# Designing a minibinder for ribosomal protein uL24c

The target is the large ribosomal subunit protein uL24c from Nemaliophycidae.

Target sequence: MKSRINKKTKLHVKVGDTVKIISGDYKGQVGQVIQTFSKTHRIIVQNINMKTKHLRPVQEGQSGQIIRKEAPIDSSNVMLYDPETKITSRYRKQKTESGQIQRILIKSN

Starting binder, 63 residues: GDDAPYEEFFRKVEEAIRQAKSREEAEAALRQIADKFGEDGDEREFYYEFALDILKAYLKLNQ

Predicted complex (target, then binder):
Amino acid sequence: MKSRINKKTKLHVKVGDTVKIISGDYKGQVGQVIQTFSKTHRIIVQNINMKTKHLRPVQEGQSGQIIRKEAPIDSSNVMLYDPETKITSRYRKQKTESGQIQRILIKSN
Amino acid sequence: GDDAPYEEFFRKVEEAIRQAKSREEAEAALRQIADKFGEDGDEREFYYEFALDILKAYLKLNQ
């Protein structure tokens, strides 16, 4: 009888982080994480993976509308990014003197 | 990106809005569509909010 591993798969990013897209259609772009979906390992990054929907006018004579919204991307396509040094990284957890856990960047560029 | 699921989502959303006889009917249909496209509750809410944005835009066009 085998028990399931109870560890949650952790995202390497959180809301508020600056990330760089390292693969896919948006490679090279930088943005801030605005939402995370930890169960599916997806994230929403500001201005990245914009889906645009052109709405046709319902009534004759009106202009249509355009709706744009950031859609989720796979978190494996991003790395933490330091815009000051332009280094992309993963993070590692490190205990502080008080025993709290912080994230630090792992320089891998 | 992966645009094909969003194209089908938009098509279903627009069809549901066009067929609905009331805002309440539209919102219920949009919830069902979102539930089919999201893999979990958070993604279902993402799709539902996107669908509501589309509905609200169409309602403004009808004013």
């Amino acid at each position: 009888m085998k028990s399931r591993i109870n560890k949650k798969t952790k995202l390497h990013v959180k809301v508020g982080d600056t990330v760089k897209i390292i693969s896919g259609d948006y490679k090279g772009q930088v943005g801030q994480v605005i939402q995370t979906f930890s169960k599916t390992h997806r994230i929403i990054v500001q201005n990245i993976n914009m889906k645009t929907k052109h709405l046709r006018p319902v009534q004759e004579g009106q202009s249509g509308q355009i709706i744009r919204k950031e859609a989720p991307i796979d978190s494996s396509n991003v790395m933490l990014y330091d815009p000051e040094t332009k280094i992309t990284s993963r993070y590692r957890k490190q205990k502080t003197e008080s025993g709290q856990i912080q994230r630090i960047l792992i320089k891998s560029n | 990106g992966d645009d094909a699921p969003y194209e089908e989502f938009f098509r279903k959303v627009e069809e549901a809005i066009r067929q609905a006889k009331s805002r309440e009917e539209a919102e219920a249909a949009l919830r069902q569509i979102a539930d089919k496209f999201g893999e979990d509750g958070d993604e279902r809410e993402f799709y539902y909010e996107f669908a509501l944005d589309i509905l609200k835009a169409y309602l403004k066009l009808n004013q």

All structures and binding effects here are computed estimates that only experiments could confirm.

## Helix 3 and the amino terminus

Problem: The binder's Phe10, in helix 1, and Ile54, in helix 3, both rest against the target's Lys53. Should a mutant with aspartate in place of Phe10 and asparagine in place of Ile54 be considered a gain in binding?

Solution: No, it is predicted to lose binding, and no reliable complex emerges. Lysine has a long hydrocarbon stem, which these shorter polar residues probably cover poorly. The starting design remains the running best.

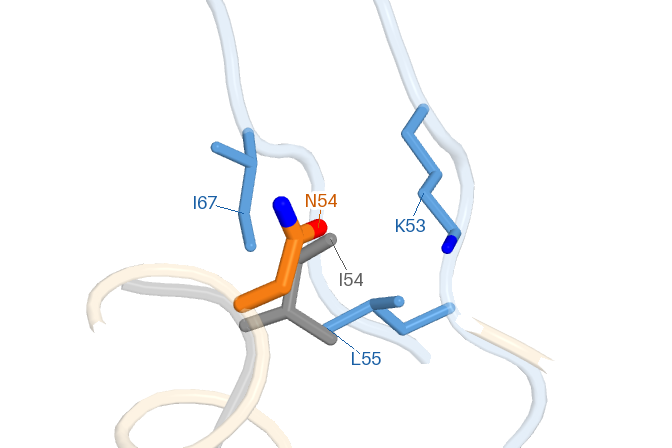
Asparagine (orange, new) in place of the binder's Ile54 (gray, old), near the target's Lys53, Leu55 and Ile67 (blue). Each close-up shows one of several predicted models, with close polar atoms joined by dashes; the description keeps to bonds found in a majority of the models.

Problem: Ala57, in the binder's helix 3, grazes the target's Leu55, Gln65 and Ile67. If built, would a mutant with lysine in place of Ala57 beat the running best?

Solution: Probably not; it is expected to fall short. Its placement on the target becomes uncertain, perhaps because a long, charged side chain fits badly in this close, largely nonpolar spot.

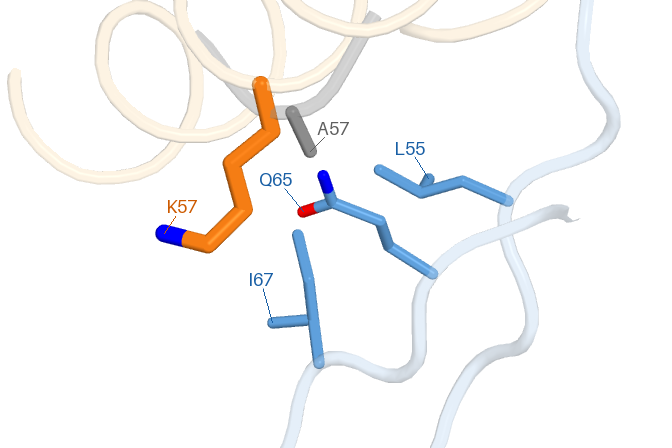
Lysine in place of Ala57, beside the target's Leu55, Gln65 and Ile67.

Problem: The backbone of the binder's Gly1 hydrogen-bonds to the target's Asp25. Is a mutant with aspartate in place of Gly1 a poorer binder than the running best?

Solution: No, it is predicted to be equivalent, and the swap is not kept. Asp1 makes no lasting contact, suggesting that the terminal hydrogen bond contributes little.

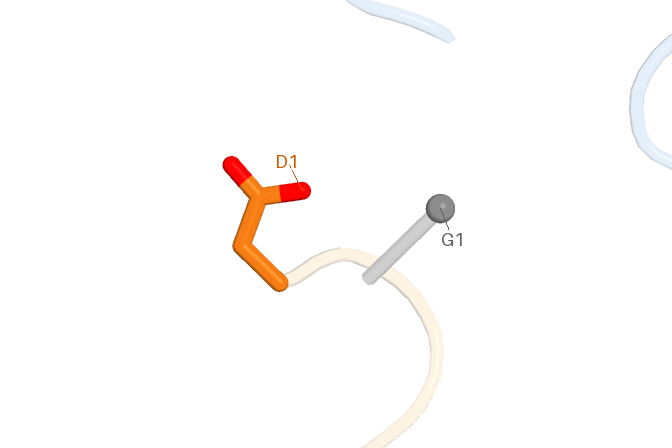
Aspartate in place of Gly1, with the old binder laid onto the new pose and no target residue close enough to draw.

## Polar contacts and their neighbours

Problem: The binder's Glu14, in helix 1, lies along the target's Lys53 and forms a salt bridge with it, while Asn62, at the end of helix 3, touches the target's Val58. Would aspartate in place of Glu14 and glutamine in place of Asn62 make the binder better?

Solution: Probably, yes, and by a large predicted margin, so this mutant becomes the running best. Asp14 keeps the salt bridge, Gln62 has no persistent contact, and the binder's Leu61 now reaches the target's Leu55. The shorter acid may hold Lys53 with less freedom to move, or the helix end may settle better; neither swap can be credited alone.

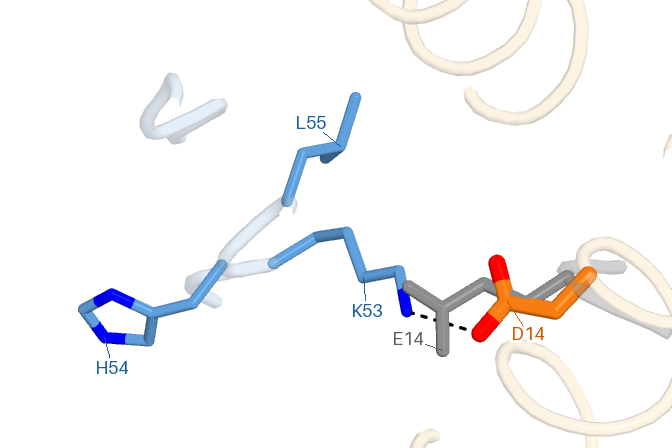
Aspartate in place of Glu14, near the target's Lys53, His54 and Leu55.

Problem: Tyr47, in the binder's helix 3, makes no stable contact with the target. Should methionine in place of Tyr47 be considered a downgrade from the running best?

Solution: Yes, a predicted downgrade. Met47 also stays off the target, so contacts do not explain the result. The ring may support the binder's own fold.

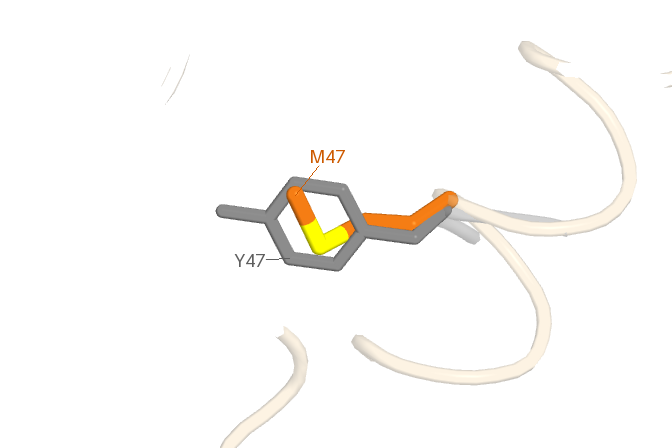
Methionine in place of Tyr47, with the old binder laid onto the new pose and no target residue within drawing range.

Problem: Asp53, in the binder's helix 3, forms a salt bridge with the target's Lys69. Would you expect threonine in place of Asp53 to help the binder engage the target?

Solution: No, modelled engagement seems unaffected, and Asp53 stays. Thr53 gives up the bridge and touches the target's Ile67, which also gains contact with the binder's Ile54 but loses it with Phe50. Nonpolar contact may compensate for the missing charge pair.

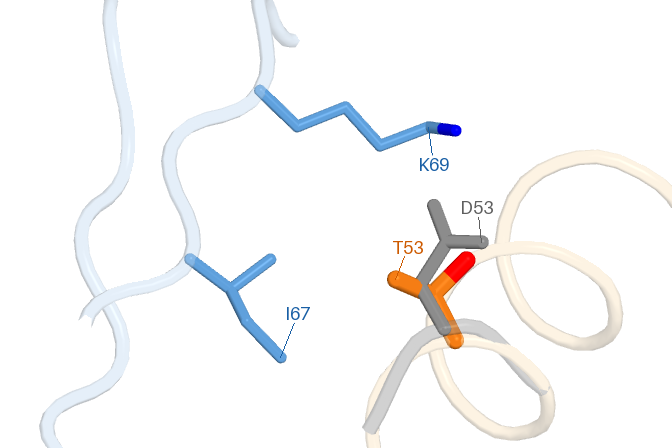
Threonine in place of Asp53, beside the target's Ile67 and Lys69.

Problem: In helix 3, the binder's Asp42 touches the target's Phe37. The binder's Leu61 nestles among the target's Leu55, Val58, Gly64 and Gln65, with a backbone hydrogen bond to Gln62. Do asparagine in place of Asp42 and glutamate in place of Leu61 give a gain in binding?

Solution: No, the mutant loses predicted binding. Asn42 preserves its contact, but Glu61 retains only the target's Val58, although the binder's Ala57 gains a backbone hydrogen bond to the target's Gln65. Putting a charge into leucine's nonpolar niche is the likelier cause.

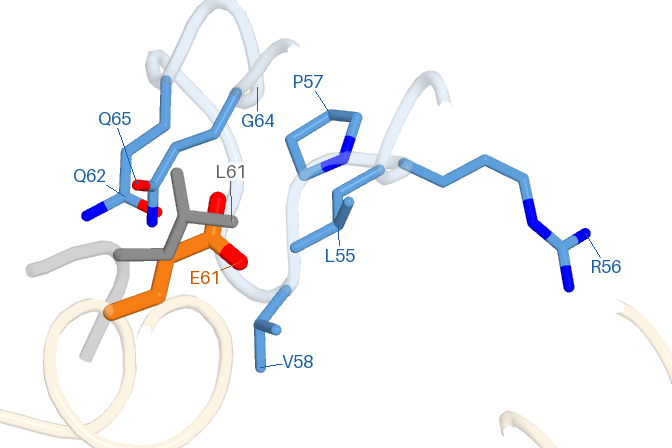
Glutamate in place of Leu61, near the target's Leu55, Val58, Gln62, Gly64 and Gln65.

## The aromatic face

Problem: The binder's Phe10 lies against the target's Thr52 and Lys53. Glu43, early in the binder's helix 3, touches the target's Phe37, hydrogen-bonds to Thr40 and forms a salt bridge with Arg42. Would a mutant with tyrosine in place of both Phe10 and Glu43 beat the running best?

Solution: Probably not; it is expected to fall far short, with no dependable binding pose. The added hydroxyl at position 10 may lack a partner, or a ring at position 43 may crowd the site.

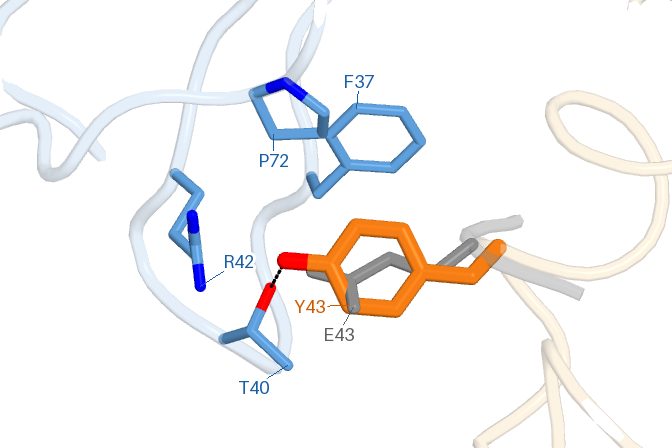
Tyrosine in place of Glu43, near the target's Phe37, Thr40, Arg42 and Pro72.

Problem: Tyr6, in the binder's helix 1, covers the target's Lys51 and Ala71. Is a mutant with glutamate in place of Tyr6 a poorer binder than the running best?

Solution: Yes, far poorer in the prediction. Glu6 touches Lys51 and forms a salt bridge with it, but leaves Ala71, and the binder's Asp3 loses its own bridge to Lys51. Along helix 3, Glu49 gains a bridge to the target's Lys69 and other contacts shift, with Ala57 and Leu61 losing the target's Ile67 and Leu55, respectively. Charge pairing apparently cannot replace the ring's broad surface.

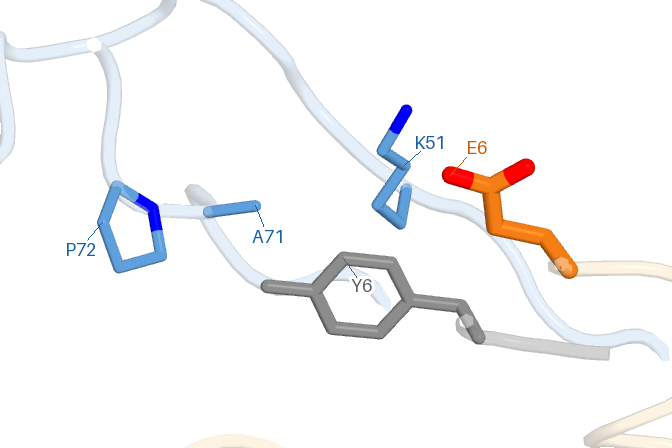
Glutamate in place of Tyr6, beside the target's Lys51, Ala71 and Pro72.

Problem: The binder's Asp14 pairs with the target's Lys53, and Phe50, midway along helix 3, sits against the target's Lys51, Ile67 and Lys69. Would leucine in place of Asp14 and glutamate in place of Phe50 make the binder better?

Solution: Probably not; predicted binding looks much worse, and no convincing complex forms. Leucine cannot make a salt bridge, and glutamate is probably a poor cover for isoleucine and the lysine stems. Either change could be responsible.

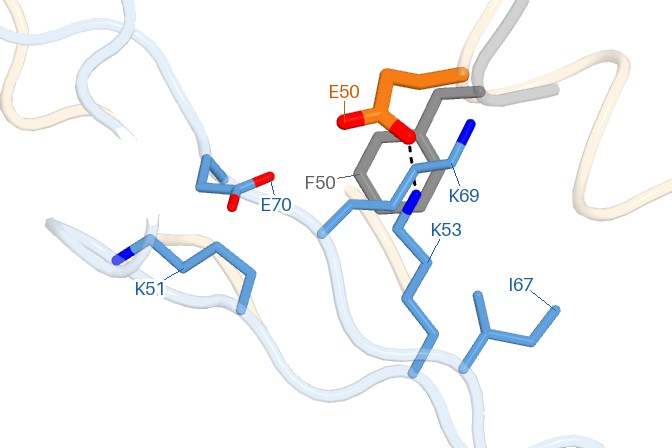
Glutamate in place of Phe50, among the target's Lys51, Lys53, Ile67, Lys69 and Glu70.

## Helix 3 and its surroundings

Problem: Asp2, in the binder's opening loop, just brushes the target's Lys51, and the binder's Ala57 touches the target's Ile67. Is a mutant with tyrosine in place of Asp2 and leucine in place of Ala57 a downgrade?

Solution: Yes, a large predicted downgrade, with no well-defined pose. Together with the earlier lysine, this suggests that position 57 has little room even for a nonpolar side chain, though losing the acid near Lys51 may also matter.

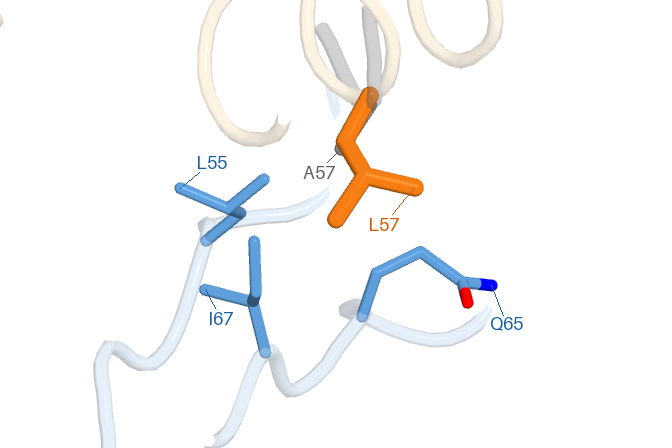
Leucine in place of Ala57, beside the target's Leu55, Gln65 and Ile67.

Problem: Asp40, in the binder's loop before helix 3, touches the target's Lys39, and the binder's Ile54 touches the target's Lys53. Would you expect tryptophan in place of Asp40 and threonine in place of Ile54 to help engagement?

Solution: No, they are predicted to hinder it. Trp40 meets the target's Thr40 instead, and Thr54 touches the target's Lys53 and Ile67. The binder's Phe10 and Phe46 lose the target's Thr52 and Glu70, respectively, so the swaps may unsettle the neighbouring rings.

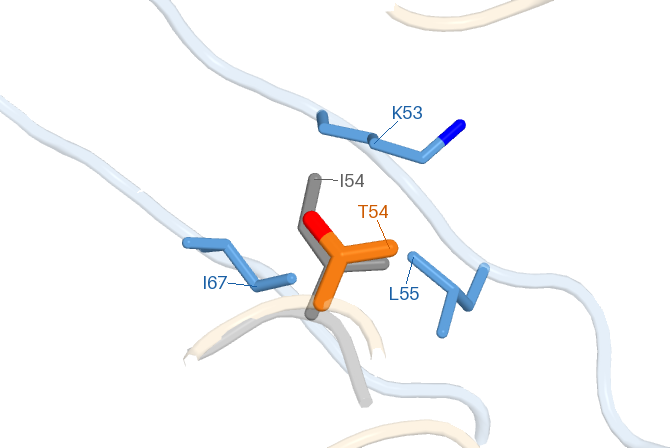
Threonine in place of Ile54, near the target's Lys53, Leu55 and Ile67.

Problem: Tyr58, late in the binder's helix 3, leans on the target's Leu55. Should tryptophan in place of Tyr58 be considered a gain in binding?

Solution: Yes, it gains predicted binding and becomes the running best. Trp58 keeps the Leu55 contact, and the binder's Leu61 now also rests against the target's Gln62. The larger ring plausibly covers the nonpolar leucine more fully.

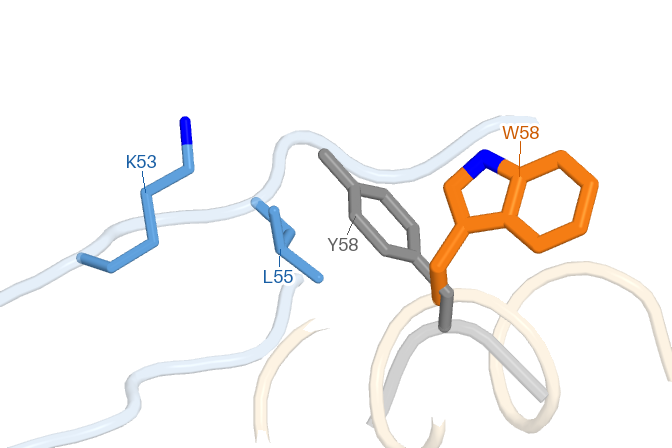
Tryptophan in place of Tyr58, beside the target's Lys53 and Leu55.

Problem: The binder's Phe9, in helix 1, and its own Phe37, in helix 2, have no consistent target contacts. Would a mutant with tryptophan in place of Phe9 and leucine in place of Phe37 beat the running best?

Solution: Probably not; it is expected to fall well short. Neither new residue engages the target, yet the binder's Phe10 loses the target's Thr52, Phe46 loses Glu70, and Glu39 loses a salt bridge to Arg42. Repacking inside the binder may distort its binding face.

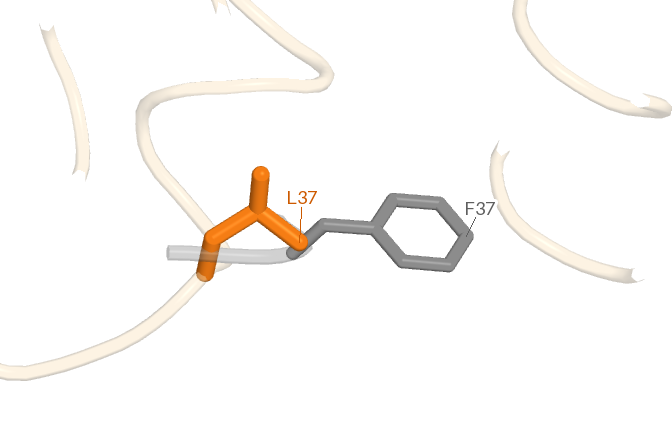
Leucine in place of the binder's Phe37, with no target residue near enough to show.

## The first turns of helix 1 and the length of helix 3

Problem: In the present running best, the binder's Gly1 has no enduring target contact. Does aspartate in place of Gly1 make a poorer binder in this setting?

Solution: No, predicted binding is again equivalent, and Gly1 stays. Asp1 finds no partner, though the binder's Trp58 picks up the target's Val58. The terminus seems indifferent to this charge.

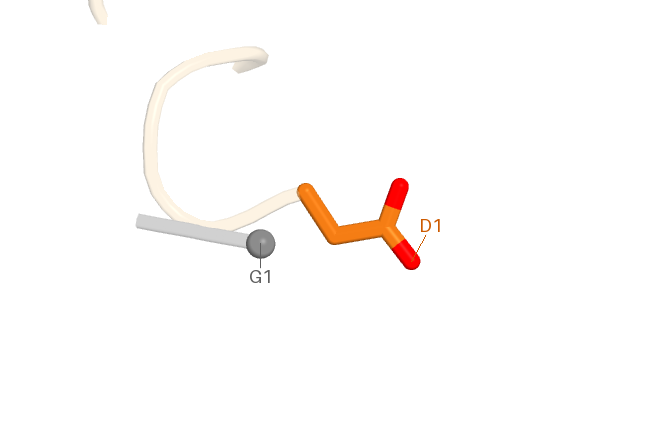
Aspartate in place of Gly1, with no target residue close enough to draw.

Problem: The binder's Glu43 contacts the target's Phe37, Thr40 and Arg42, hydrogen-bonding to the threonine and pairing with the arginine. Would isoleucine in place of Glu43 make the binder better?

Solution: Probably not; predicted binding looks unchanged, and Glu43 stays. Ile43 touches the target's Pro72 instead, while the binder's Asp42 settles against the target's Lys39 and hydrogen-bonds to the backbone of Ser38 and Lys39. The binder's Tyr6 and Phe46 lose the target's Ala71 and Glu70, respectively. The gains and losses appear to balance.

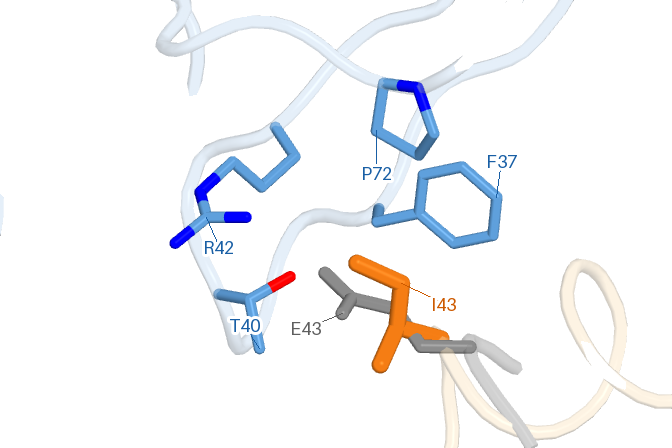
Isoleucine in place of Glu43, near the target's Phe37, Thr40, Arg42 and Pro72.

Problem: Pro5, early in the binder's helix 1, has no regular contact with the target. Should methionine in place of Pro5 be considered a downgrade?

Solution: No, it is a predicted upgrade and becomes the running best. Met5 also stays clear of the target, but the binder's Asp2 gains a hydrogen bond to the target's Asn49 and a salt bridge with Lys51. Removing proline's backbone constraint may let the terminus reach these partners.

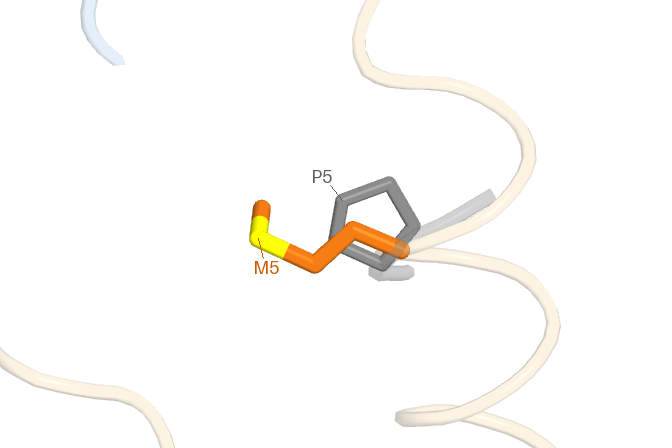
Methionine in place of Pro5, with no target residue within drawing range.

Problem: In helix 3, the binder's Glu49 skims the target's Lys69, and the binder's Ala57 fits against the target's Gln65 and Ile67. Would you expect lysine in place of Glu49 and proline in place of Ala57 to help engagement?

Solution: No, they are predicted to hinder it severely, leaving the pose unresolved. Proline may kink the helix, and the new lysine may repel Lys69.

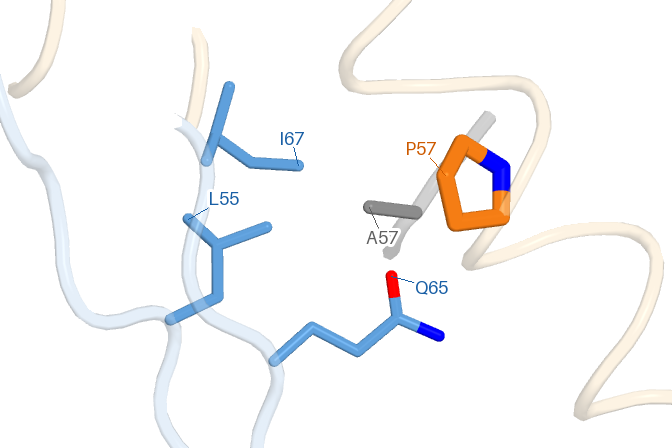
Proline in place of Ala57, beside the target's Leu55, Gln65 and Ile67.

Problem: Phe46, in the binder's helix 3, sits among the target's Phe37, Ile44, Lys69, Glu70, Ala71 and Pro72, and the binder's Glu49 lies at the edge of that same Lys69. Do serine in place of Phe46 and arginine in place of Glu49 give a gain in binding?

Solution: No, the mutant suffers a large predicted loss and has no trustworthy pose. Serine probably leaves a largely hydrophobic pocket empty, while arginine brings positive charge toward Lys69. Their effects cannot be separated here.

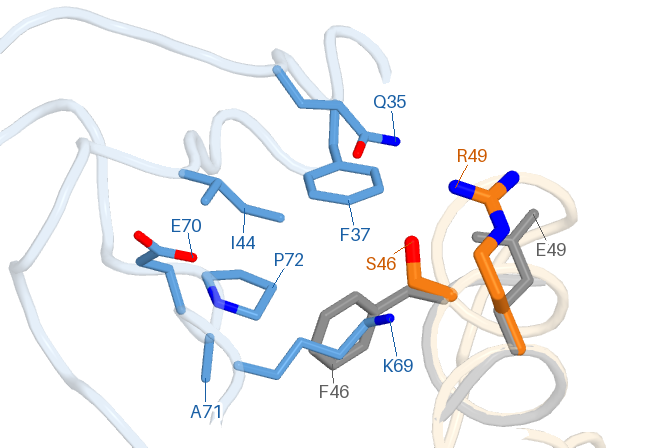
Serine in place of Phe46 and arginine in place of Glu49, with the mutant laid onto the earlier design's pose near the target's Phe37, Ile44, Lys69 and Pro72.

## The whole interface

The best design overall carries methionine in place of Pro5, aspartate in place of Glu14, tryptophan in place of Tyr58 and glutamine in place of Asn62. It is predicted to bind far better than the starting design, with a confidently modelled interface.

Final binder: GDDAMYEEFFRKVDEAIRQAKSREEAEAALRQIADKFGEDGDEREFYYEFALDILKAWLKLQQ

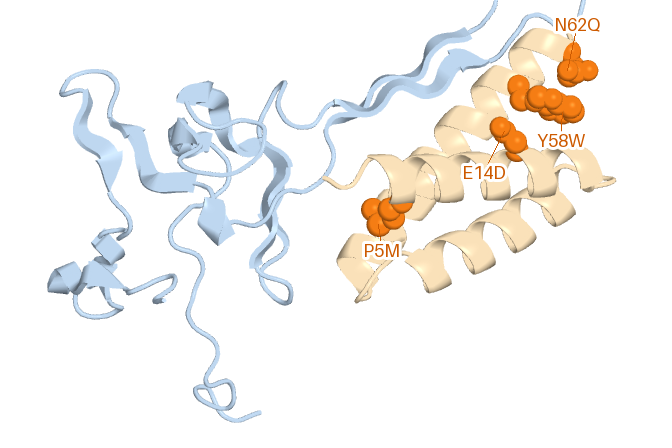
The final complex, with the target pale blue, the binder pale orange and the side chains that differ from the start as orange spheres.

The predictions favor a nonpolar face, rich in aromatic rings, laid across the target's strands. The binder's Tyr6 covers the target's Lys51 and Ala71, and Phe10 and Ile54 cover the stem of Lys53. The binder's Phe46 fills the pocket around the target's Phe37 and Pro72, while Phe50 spans Lys51, Ile67 and Lys69. Near the target's Leu55, the preferred set is a small alanine at binder position 57, tryptophan at 58 and leucine at 61.

Around this face, the predictions favor acids, with the binder's Asp2 and Asp3 facing the target's Lys51 and Asp14 facing Lys53. The salt bridges from binder positions 43 and 53 can each be traded for nonpolar contact at no evident cost.

The swaps to avoid are small or charged replacements for the interface rings, bulk or proline at position 57, and probably positive charge at 49, although much of this evidence comes from paired swaps. Away from the target, the predictions favor methionine over proline at binder position 5 and keeping Tyr47 and the Phe9 and Phe37 pair, which may hold the binding face in shape.